A binder for rice eukaryotic translation initiation factor isoform 4E-2 faces a mixed chemical problem. It must cover a patch of aromatic and aliphatic side chains while accommodating the charged and polar groups around it, which give up their water only at a cost. All structures and binding effects described here come from computation, and experiments might show something different.

Target sequence: MAEVEAAPIAAAETPEVAAAEGAAAAKAPHKLHRQWAFWYDIQSKPKPGAAWGTSLRKAYTFDTVEEFWGLYDQIFRPSKVTVNADFHLFKAGVEPKWEDPECANGGKWTVPCSRKTTLENMWLETLMALIGEQFDESEEICGVVASVRQRGDKLALWTRTASNEAVQVNIGKKWKEIVDYNDKMVYSFHDDAKREKPSRGGRYNV

Starting minibinder, 72 residues: MKKETIEALVELIVKIIAAMPPDNDDETIARLARKAVRYFKIYFDSDDEELSDEEIAAIVDEALRRYREAQQ

Predicted complex (target, then binder):
């Protein structure tokens, strides 16, 4: 009878399942310990009270391994993007600026990077260690900033309680190991950067 | 560890490898991938058992092999 349904041939224009084997492995995403956010700032020059504060943008918030790798692959490769830009990975709910209550009494470890390949590898190693909770003092972590500059790149690991030397030194030693940095690494207080007469050098070093 | 779980892990690691900086050699890629497996504990989705370093290395080596074959 005309009950023959060759209509499935017309459905052959339906795209094959995009995932080659995903049909049998519809896996739940792998959750991270906490939610994180990527941010970027293309205009990194300091501008007092400028409308350019709007150049800092929260690009995406995520809490899975799969989301992290998708974002990293497509968006946040500092070595390929621009000069005079900052890239941030911060805990969700913490803004990457001194005014944030979680950052106001904090500071940062800084690593200079002389080569783009070194920056990108240190960036990735740091991101993995942060989202993988590799720091014993994980509650002290605010986030990490990659700064791409004409005169040289750098990474900065931001922490919450600058005055707690023992904690910051432990974090600094661990981070130095993670990024395989072999020279002296310096910790600076955010408050010191705000002084009218900044004298400095870091307060701590490892 | 179940065969389906190992296969899903290998597939995830292939995607992770594909996202890595392209200028690294295979030894560096494998080292980073092993770190990702350990740091993210993606093999603990079930409560079965922790993978040994040797098992992680074998799974990563298989993922890297698949990645390189797909590039040909």
């Amino acid at each position: 009878m005309a009950e023959v349904e060759a209509a499935p041939i017309a459905a052959a224009e339906t795209p094959e399942v995009a995932a080659a084997e995903g049909a049998a492995a519809a896996k739940a995403p792998h959750k991270l310990h906490r939610q994180w956010a990527f941010w970027y700032d293309i205009q990194s020059k300091p501008k007092p009270g400028a409308a350019w504060g709007t150049s800092l943008r929260k690009a995406y918030t995520f809490d899975t391994v799969e989301e992290f790798w998708g974002l990293y692959d497509q968006i946040f490769r500092p070595s390929k993007v621009t000069v005079n830009a900052d890239f941030h990975l911060f805990k969700a709910g913490v803004e990457p600026k001194w005014e944030d209550p979680e950052c106001a009494n904090g500071g940062k470890w800084t690593v200079p990077c002389s080569r783009k390949t070194t920056l990108e590898n240190m960036w990735l190693e740091t991101l993995m260690a942060l989202i993988g909770e590799q720091f014993d003092e994980s509650e002290e972590i605010c986030g990490v900033v990659a700064s791409v500059r004409q005169r040289g790149d750098k990474l900065a690991l931001w922490t919450r309680t600058a005055s707690n030397e023992a904690v910051q030194v432990n974090i600094g030693k661990k981070w130095k190991e993670i990024v395989d940095y072999n020279d002296k690494m310096v910790y600076s207080f955010h408050d010191d950067a705000k002084r009218e007469k900044p004298s400095r050098g870091g307060r701590y070093n490892v | 560890m179940k065969k389906e779980t190992i296969e899903a892990l290998v597939e995830l690691i292939v995607k992770i490898i594909a996202a890595m900086p392209p200028d690294n050699d295979d030894e560096t890629i494998a080292r980073l991938a092993r770190k990702a497996v350990r740091y993210f504990k993606i093999y603990f989705d079930s409560d079965d058992e922790e993978l040994s370093d040797e098992e992680i290395a074998a799974i990563v080596d298989e993922a890297l092999r698949r990645y390189r074959e797909a590039q040909q």

The binder presents two helices and the loop between them. Its Ile16, Met20 and Phe40 gather around the target's Trp69, while its Tyr39 and Phe40 cover the target's Met128. Toward the polar margin, binder Arg31 and Lys35 form salt bridges with target Glu125. This design is the first baseline.

The first design changes alanine 18 to leucine, aspartate 23 to leucine and alanine 36 to isoleucine, and it ranks worse. In the second helix, Ile36 settles against the target's Met128, which alanine only grazed, but neither new leucine finds a steady partner. The binder shifts, and its Asn24 loses a hydrogen bond to target Asn121. Extra bulk at position 36 may displace the helix, although the three effects cannot be separated.

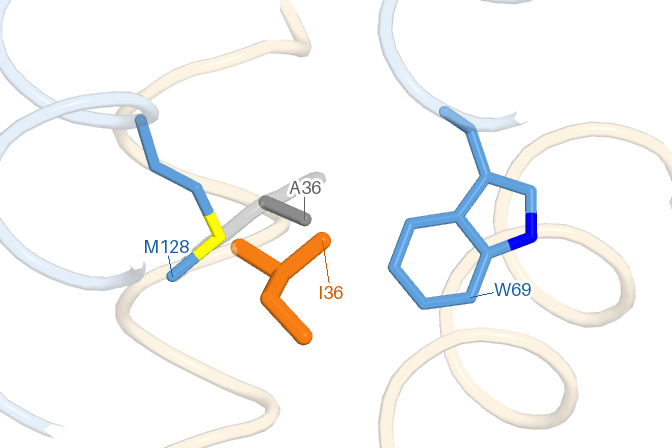
Alanine 36 to isoleucine, with the old side chain in gray, the new one in orange, and target Trp69 and Met128 in blue. These views use one predicted model apiece and draw its polar contacts as dashes; the text counts only contacts that most of the models share.

Changing asparagine 24 to histidine is predicted to diminish binding. The asparagine reaches from the binder's loop to hydrogen bond with target Asn121, whereas histidine hardly meets that residue. The ring can both donate and accept hydrogen bonds, but probably cannot reproduce the smaller amide's geometry here.

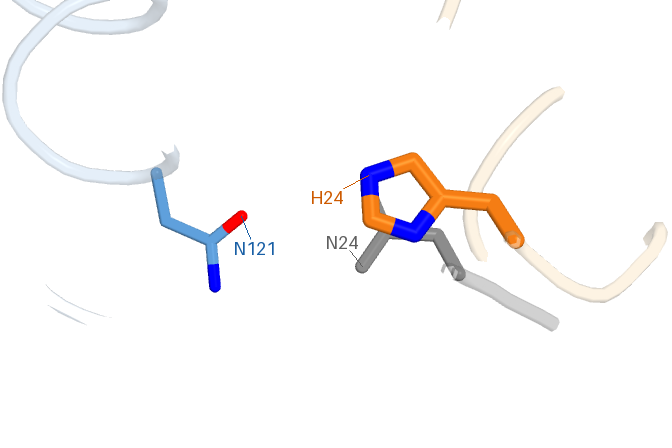
Asparagine 24 to histidine, beside target Asn121.

A design combining leucine 12 to glutamine with aspartate 45 to alanine outperforms the baseline in silico. Gln12, in the first helix, only skims the target's Val65, Glu66 and Trp69, and loop residue 45 leaves target His30. The binder repositions, gaining hydrogen bonds from its Asp23 to target Thr117 and from its Lys35 to the backbone of target Ile178. The benefit may therefore be indirect. Both substitutions are carried forward.

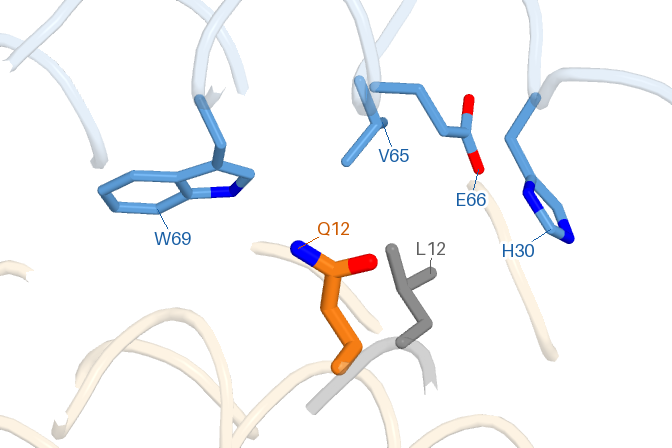
Leucine 12 to glutamine, with target His30, Val65, Glu66 and Trp69.

Changing isoleucine 13 to alanine, leucine 32 to isoleucine and phenylalanine 44 to isoleucine is predicted to boost binding. In the second helix, Ile32 touches target Asn121 as well as Glu125, while Ile44 keeps target His30 and gives up Val65. Binder position 13 has no lasting contact in either form. The differently branched side chain at 32 may fit better, but its share is unknown. All three substitutions enter the baseline.

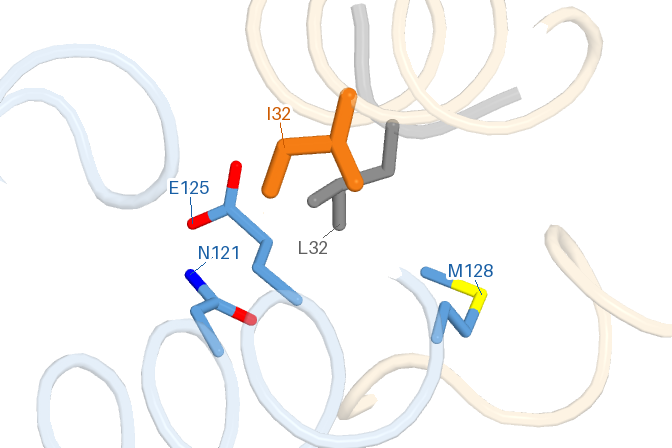
Leucine 32 to isoleucine, with target Asn121, Glu125 and Met128.

With proline 21 to lysine, arginine 31 to histidine and tyrosine 43 to phenylalanine, the design ranks far worse. Lys21 abandons the proline's contacts with target Thr117 and Glu120, and presumably loosens the loop. His31 offers target Asp180 a hydrogen bond in place of a salt bridge. Phe43 stays against the target but, lacking a hydroxyl, drops the hydrogen bonds to the backbone of His33 and Ile131. Any of these losses could contribute.

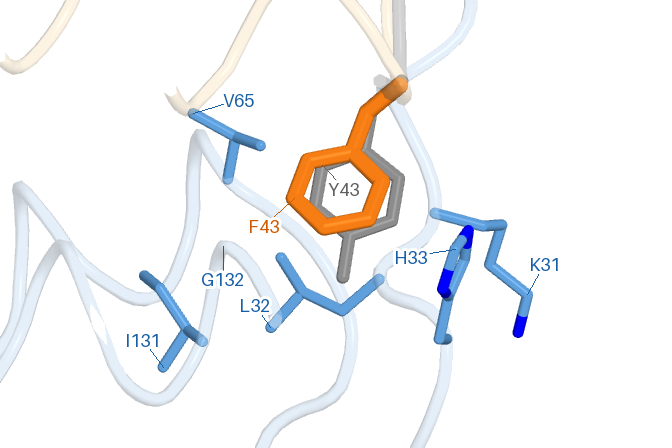
Tyrosine 43 to phenylalanine, with the old binder laid onto the new pose, near target Leu32, His33, Val65 and Ile131.

The pairing of glutamine 12 to tyrosine with arginine 31 to lysine underperforms in silico. Tyr12 trades the hydrogen bond that glutamine now makes to target Trp69 for bonds to His30 and Glu66, and the new lysine pairs with both Glu125 and Asp180 of the target. However, binder Lys15, Ile16 and Ala19 lose contact with target Trp69, Met128 and Tyr72, respectively. Poorer seating of the first helix may outweigh the added polar contacts.

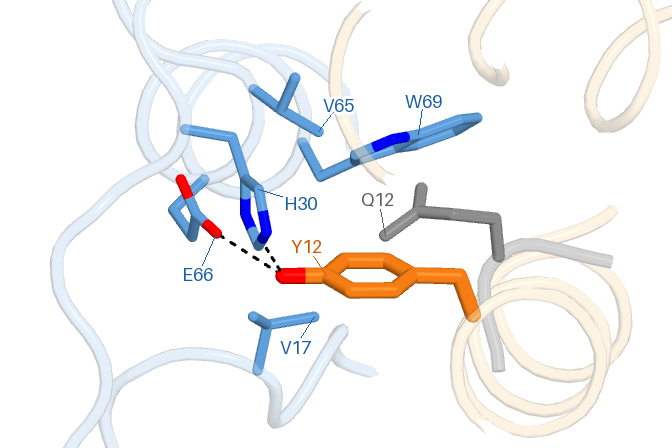
Glutamine 12 to tyrosine, with target Val17, His30, Val65, Glu66 and Trp69.

Returning glutamine 12 to leucine leaves the ranking about the same. Nonpolar contact with target Trp69 replaces the hydrogen bond, and an indole can accommodate either. This suggests that glutamine alone does not account for the earlier gain, though its surroundings have since changed. The baseline keeps Gln12.

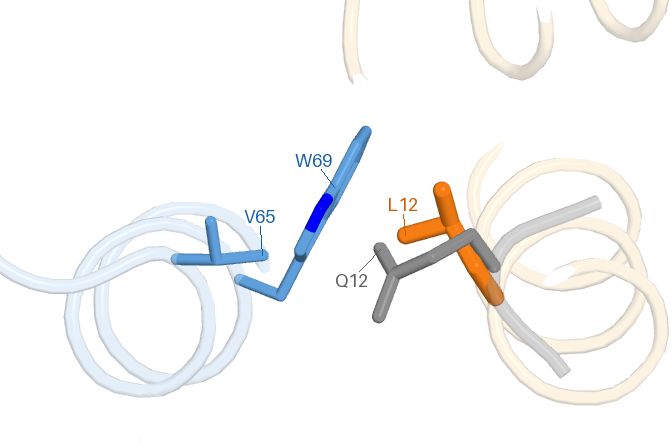
Glutamine 12 to leucine, beside target Val65 and Trp69.

The substitution of tyrosine 43 to asparagine is predicted to be tolerated, without improving on the baseline. Tyrosine's hydrogen bonds to the target backbone at His33 and Ile131 disappear, but asparagine finds the backbone of target Lys31 and still touches its neighbor Leu32, along with Val65. The tyrosine bonds thus seem dispensable, which points toward position 21 or 31 of the binder as a likelier source of the earlier large drop.

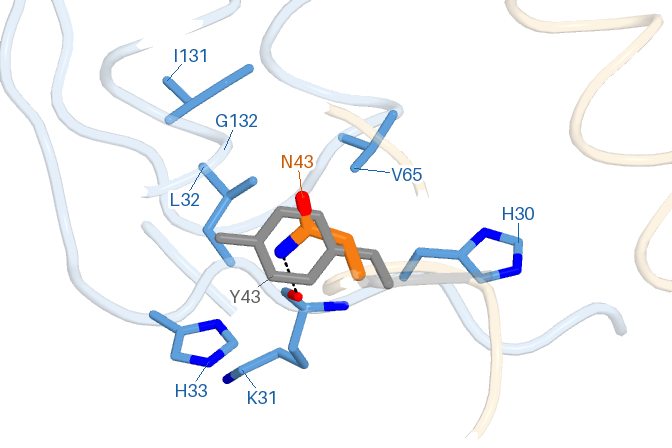
Tyrosine 43 to asparagine, with target Lys31, Leu32, His33, Val65 and Ile131.

Changing isoleucine 16 to alanine gives a design that ranks slightly better. This first-helix residue remains against target Trp69 but no longer reaches Met128. Meanwhile, binder Phe40 gains contact with target Phe68, and binder Lys35 with target Glu125. The smaller side chain may let the second helix settle more closely. Ala16 joins the baseline.

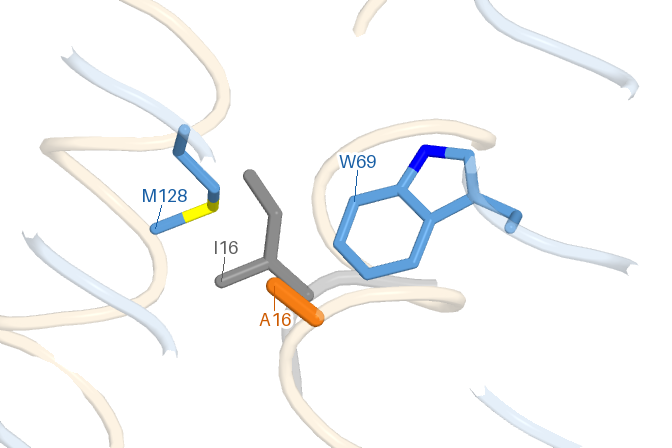
Isoleucine 16 to alanine, beside target Trp69 and Met128.

With glutamine 12 to phenylalanine, predicted binding is essentially unchanged. The ring gives up the hydrogen bond to target Trp69 and lies against His30 and Val65, while binder Ile44 loses its own contact with that histidine. The exchange appears even and is not kept. It also suggests that aromatic bulk alone does not explain the result with Tyr12.

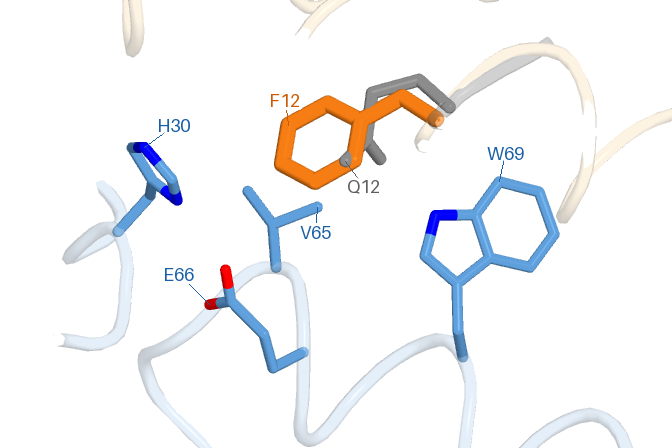
Glutamine 12 to phenylalanine, with target His30, Val65, Glu66 and Trp69.

A design carrying lysine 15 to histidine ranks level with the baseline. Both side chains rest on target Trp69 from the first helix, so this contact probably depends more on covering the indole than on a full positive charge. Lysine stays.

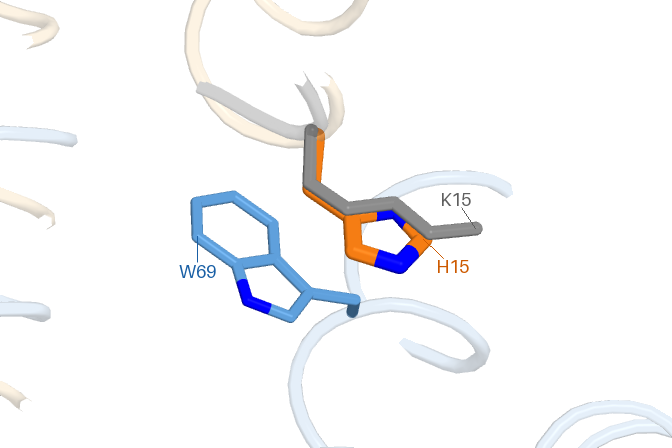
Lysine 15 to histidine, beside target Trp69.

Together, alanine 19 to isoleucine, threonine 28 to glutamine and isoleucine 32 to threonine are predicted to be neutral. Ile19 adds target Trp69 and Asp73 to alanine's contact with Tyr72, and binder Gln28 and Thr32 both hydrogen bond to target Glu125. The salt bridge between binder Arg31 and target Asp180 is lost, however. That loss, or the cost of desolvating polar groups, may cancel the gains, and the baseline stands.

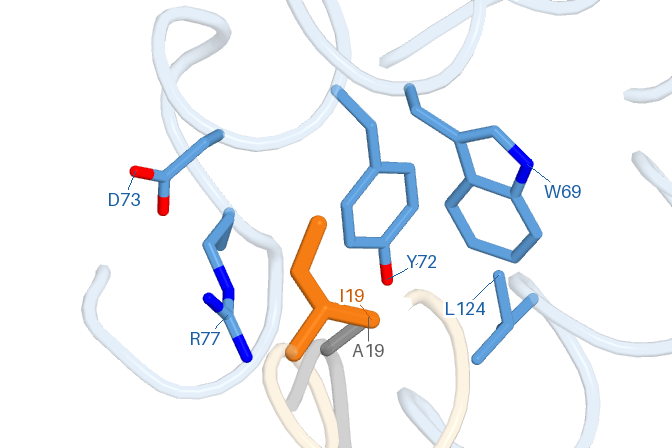
Alanine 19 to isoleucine, with target Trp69, Tyr72, Asp73, Arg77 and Leu124.

Changing isoleucine 32 to asparagine makes little difference to the ranking. The isoleucine sits against target Asn121 and Glu125, whereas asparagine only brushes Leu124, Glu125 and Met128. Close packing here appears unnecessary, which weakens the case that Ile32 drives the earlier improvement. The isoleucine is retained.

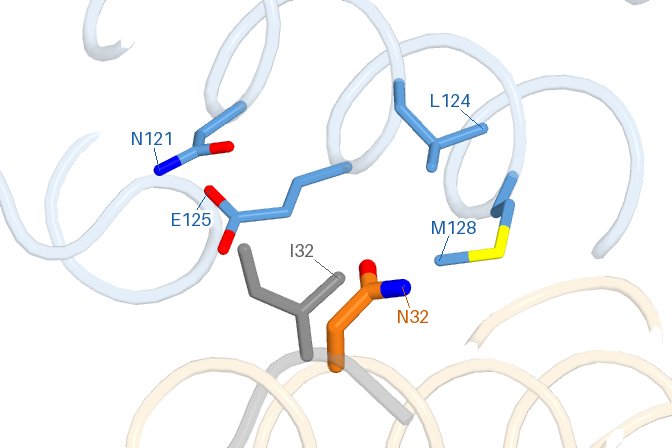
Isoleucine 32 to asparagine, with target Asn121, Leu124, Glu125 and Met128.

A design with alanine 19 to glutamine, tyrosine 39 to phenylalanine and isoleucine 44 to threonine is expected to bind about as well as the baseline. Gln19 adds hydrogen bonds to target Asp73 and Arg77. Phe39 preserves the tyrosine's contacts with target Met128, Ala129 and Gln134 and reaches Ile178, while Thr44 lets go of target His30. The new hydrogen bonds may do little more than replace bonds to water. None of the three is adopted.

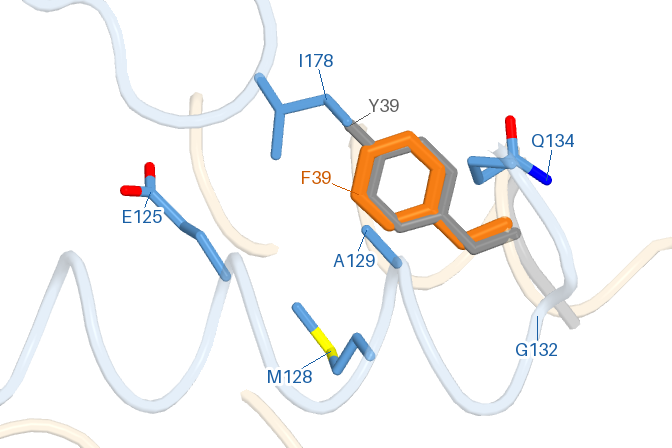
Tyrosine 39 to phenylalanine, with target Met128, Ala129, Gln134 and Ile178.

Combining alanine 19 to glutamate with tyrosine 39 to isoleucine is predicted to be tolerated, with no net gain. Glu19 forms a salt bridge with target Arg77 but lies near the negative Asp73, so attraction and repulsion plausibly offset each other. Ile39 holds target Met128 and Gln134 while losing Ala129. As with each side chain tried at binder position 19, the backbone hydrogen bond to target Arg77 survives. The baseline is unchanged.

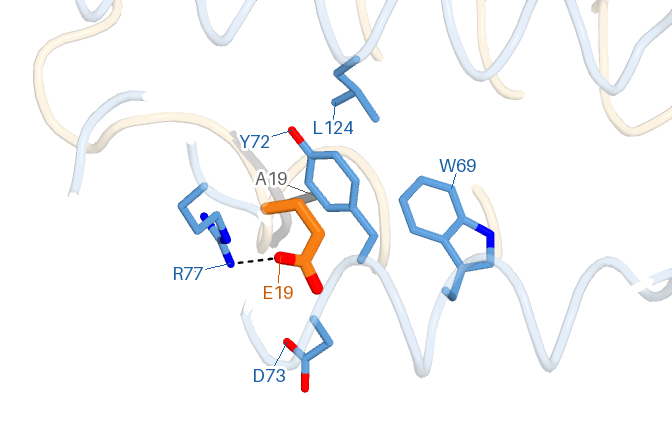
Alanine 19 to glutamate, with target Trp69, Tyr72, Asp73, Arg77 and Leu124.

With tyrosine 43 to leucine, the design ranks on a par with the baseline. Leucine's side chain cannot hydrogen bond to the target backbone, yet it still covers the target's Leu32, His33 and Val65. Partial coverage of this patch seems sufficient, as it does with asparagine. Tyrosine remains.

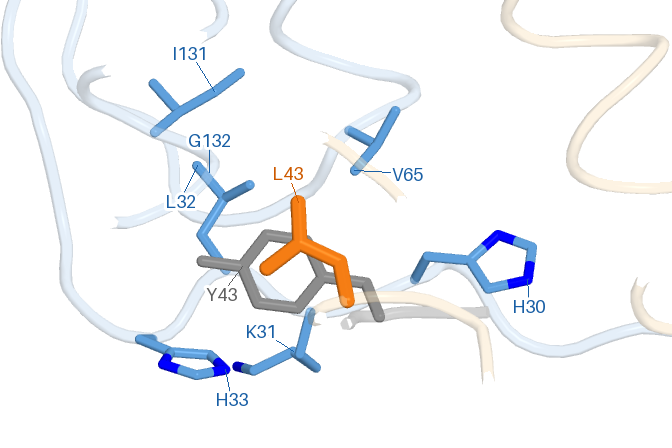
Tyrosine 43 to leucine, with target Lys31, Leu32, His33, Val65 and Ile131.

The best design overall carries Gln12, Ala13, Ala16, Ile32, Ile44 and Ala45. It ranks far better than the start, and its interface is predicted with confidence.

Final sequence: MKKETIEALVEQAVKAIAAMPPDNDDETIARIARKAVRYFKIYIASDDEELSDEEIAAIVDEALRRYREAQQ

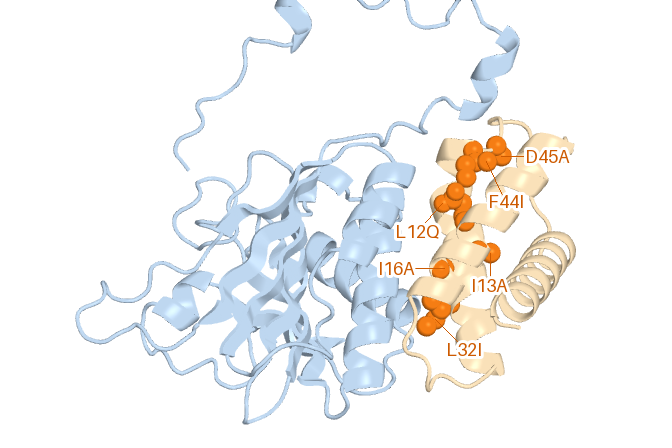
The whole final complex, with the target in pale blue, the binder in pale orange and the side chains that differ from the start as orange spheres.

The predictions favor a binder that covers the target's Trp69 and Met128 without crowding them. Binder Phe40 spans both and also reaches Val65, Phe68 and Ile131, though it is never varied. Around it, alanine is slightly preferred to isoleucine at position 16 and is the safer choice at 36, while position 39 appears to accept an aromatic or branched nonpolar side chain. Binder positions 12, 15, 19, 32 and 43 allow varied chemistry, and extra contacts there do not reliably improve predicted binding.

At the polar margin, the favored arrangement has binder Pro21 and Asp23 against target Thr117, the amide of binder Asn24 bonded to target Asn121, and positive side chains at binder positions 31 and 35 facing the target's acidic Glu125 and Asp180. The predictions argue against histidine at 24. They also counsel caution, on the evidence of combined substitutions only, about replacing the binder's Pro21, Asp23 or Arg31, enlarging its Ala36, or gaining peripheral hydrogen bonds at the expense of the first helix's fit.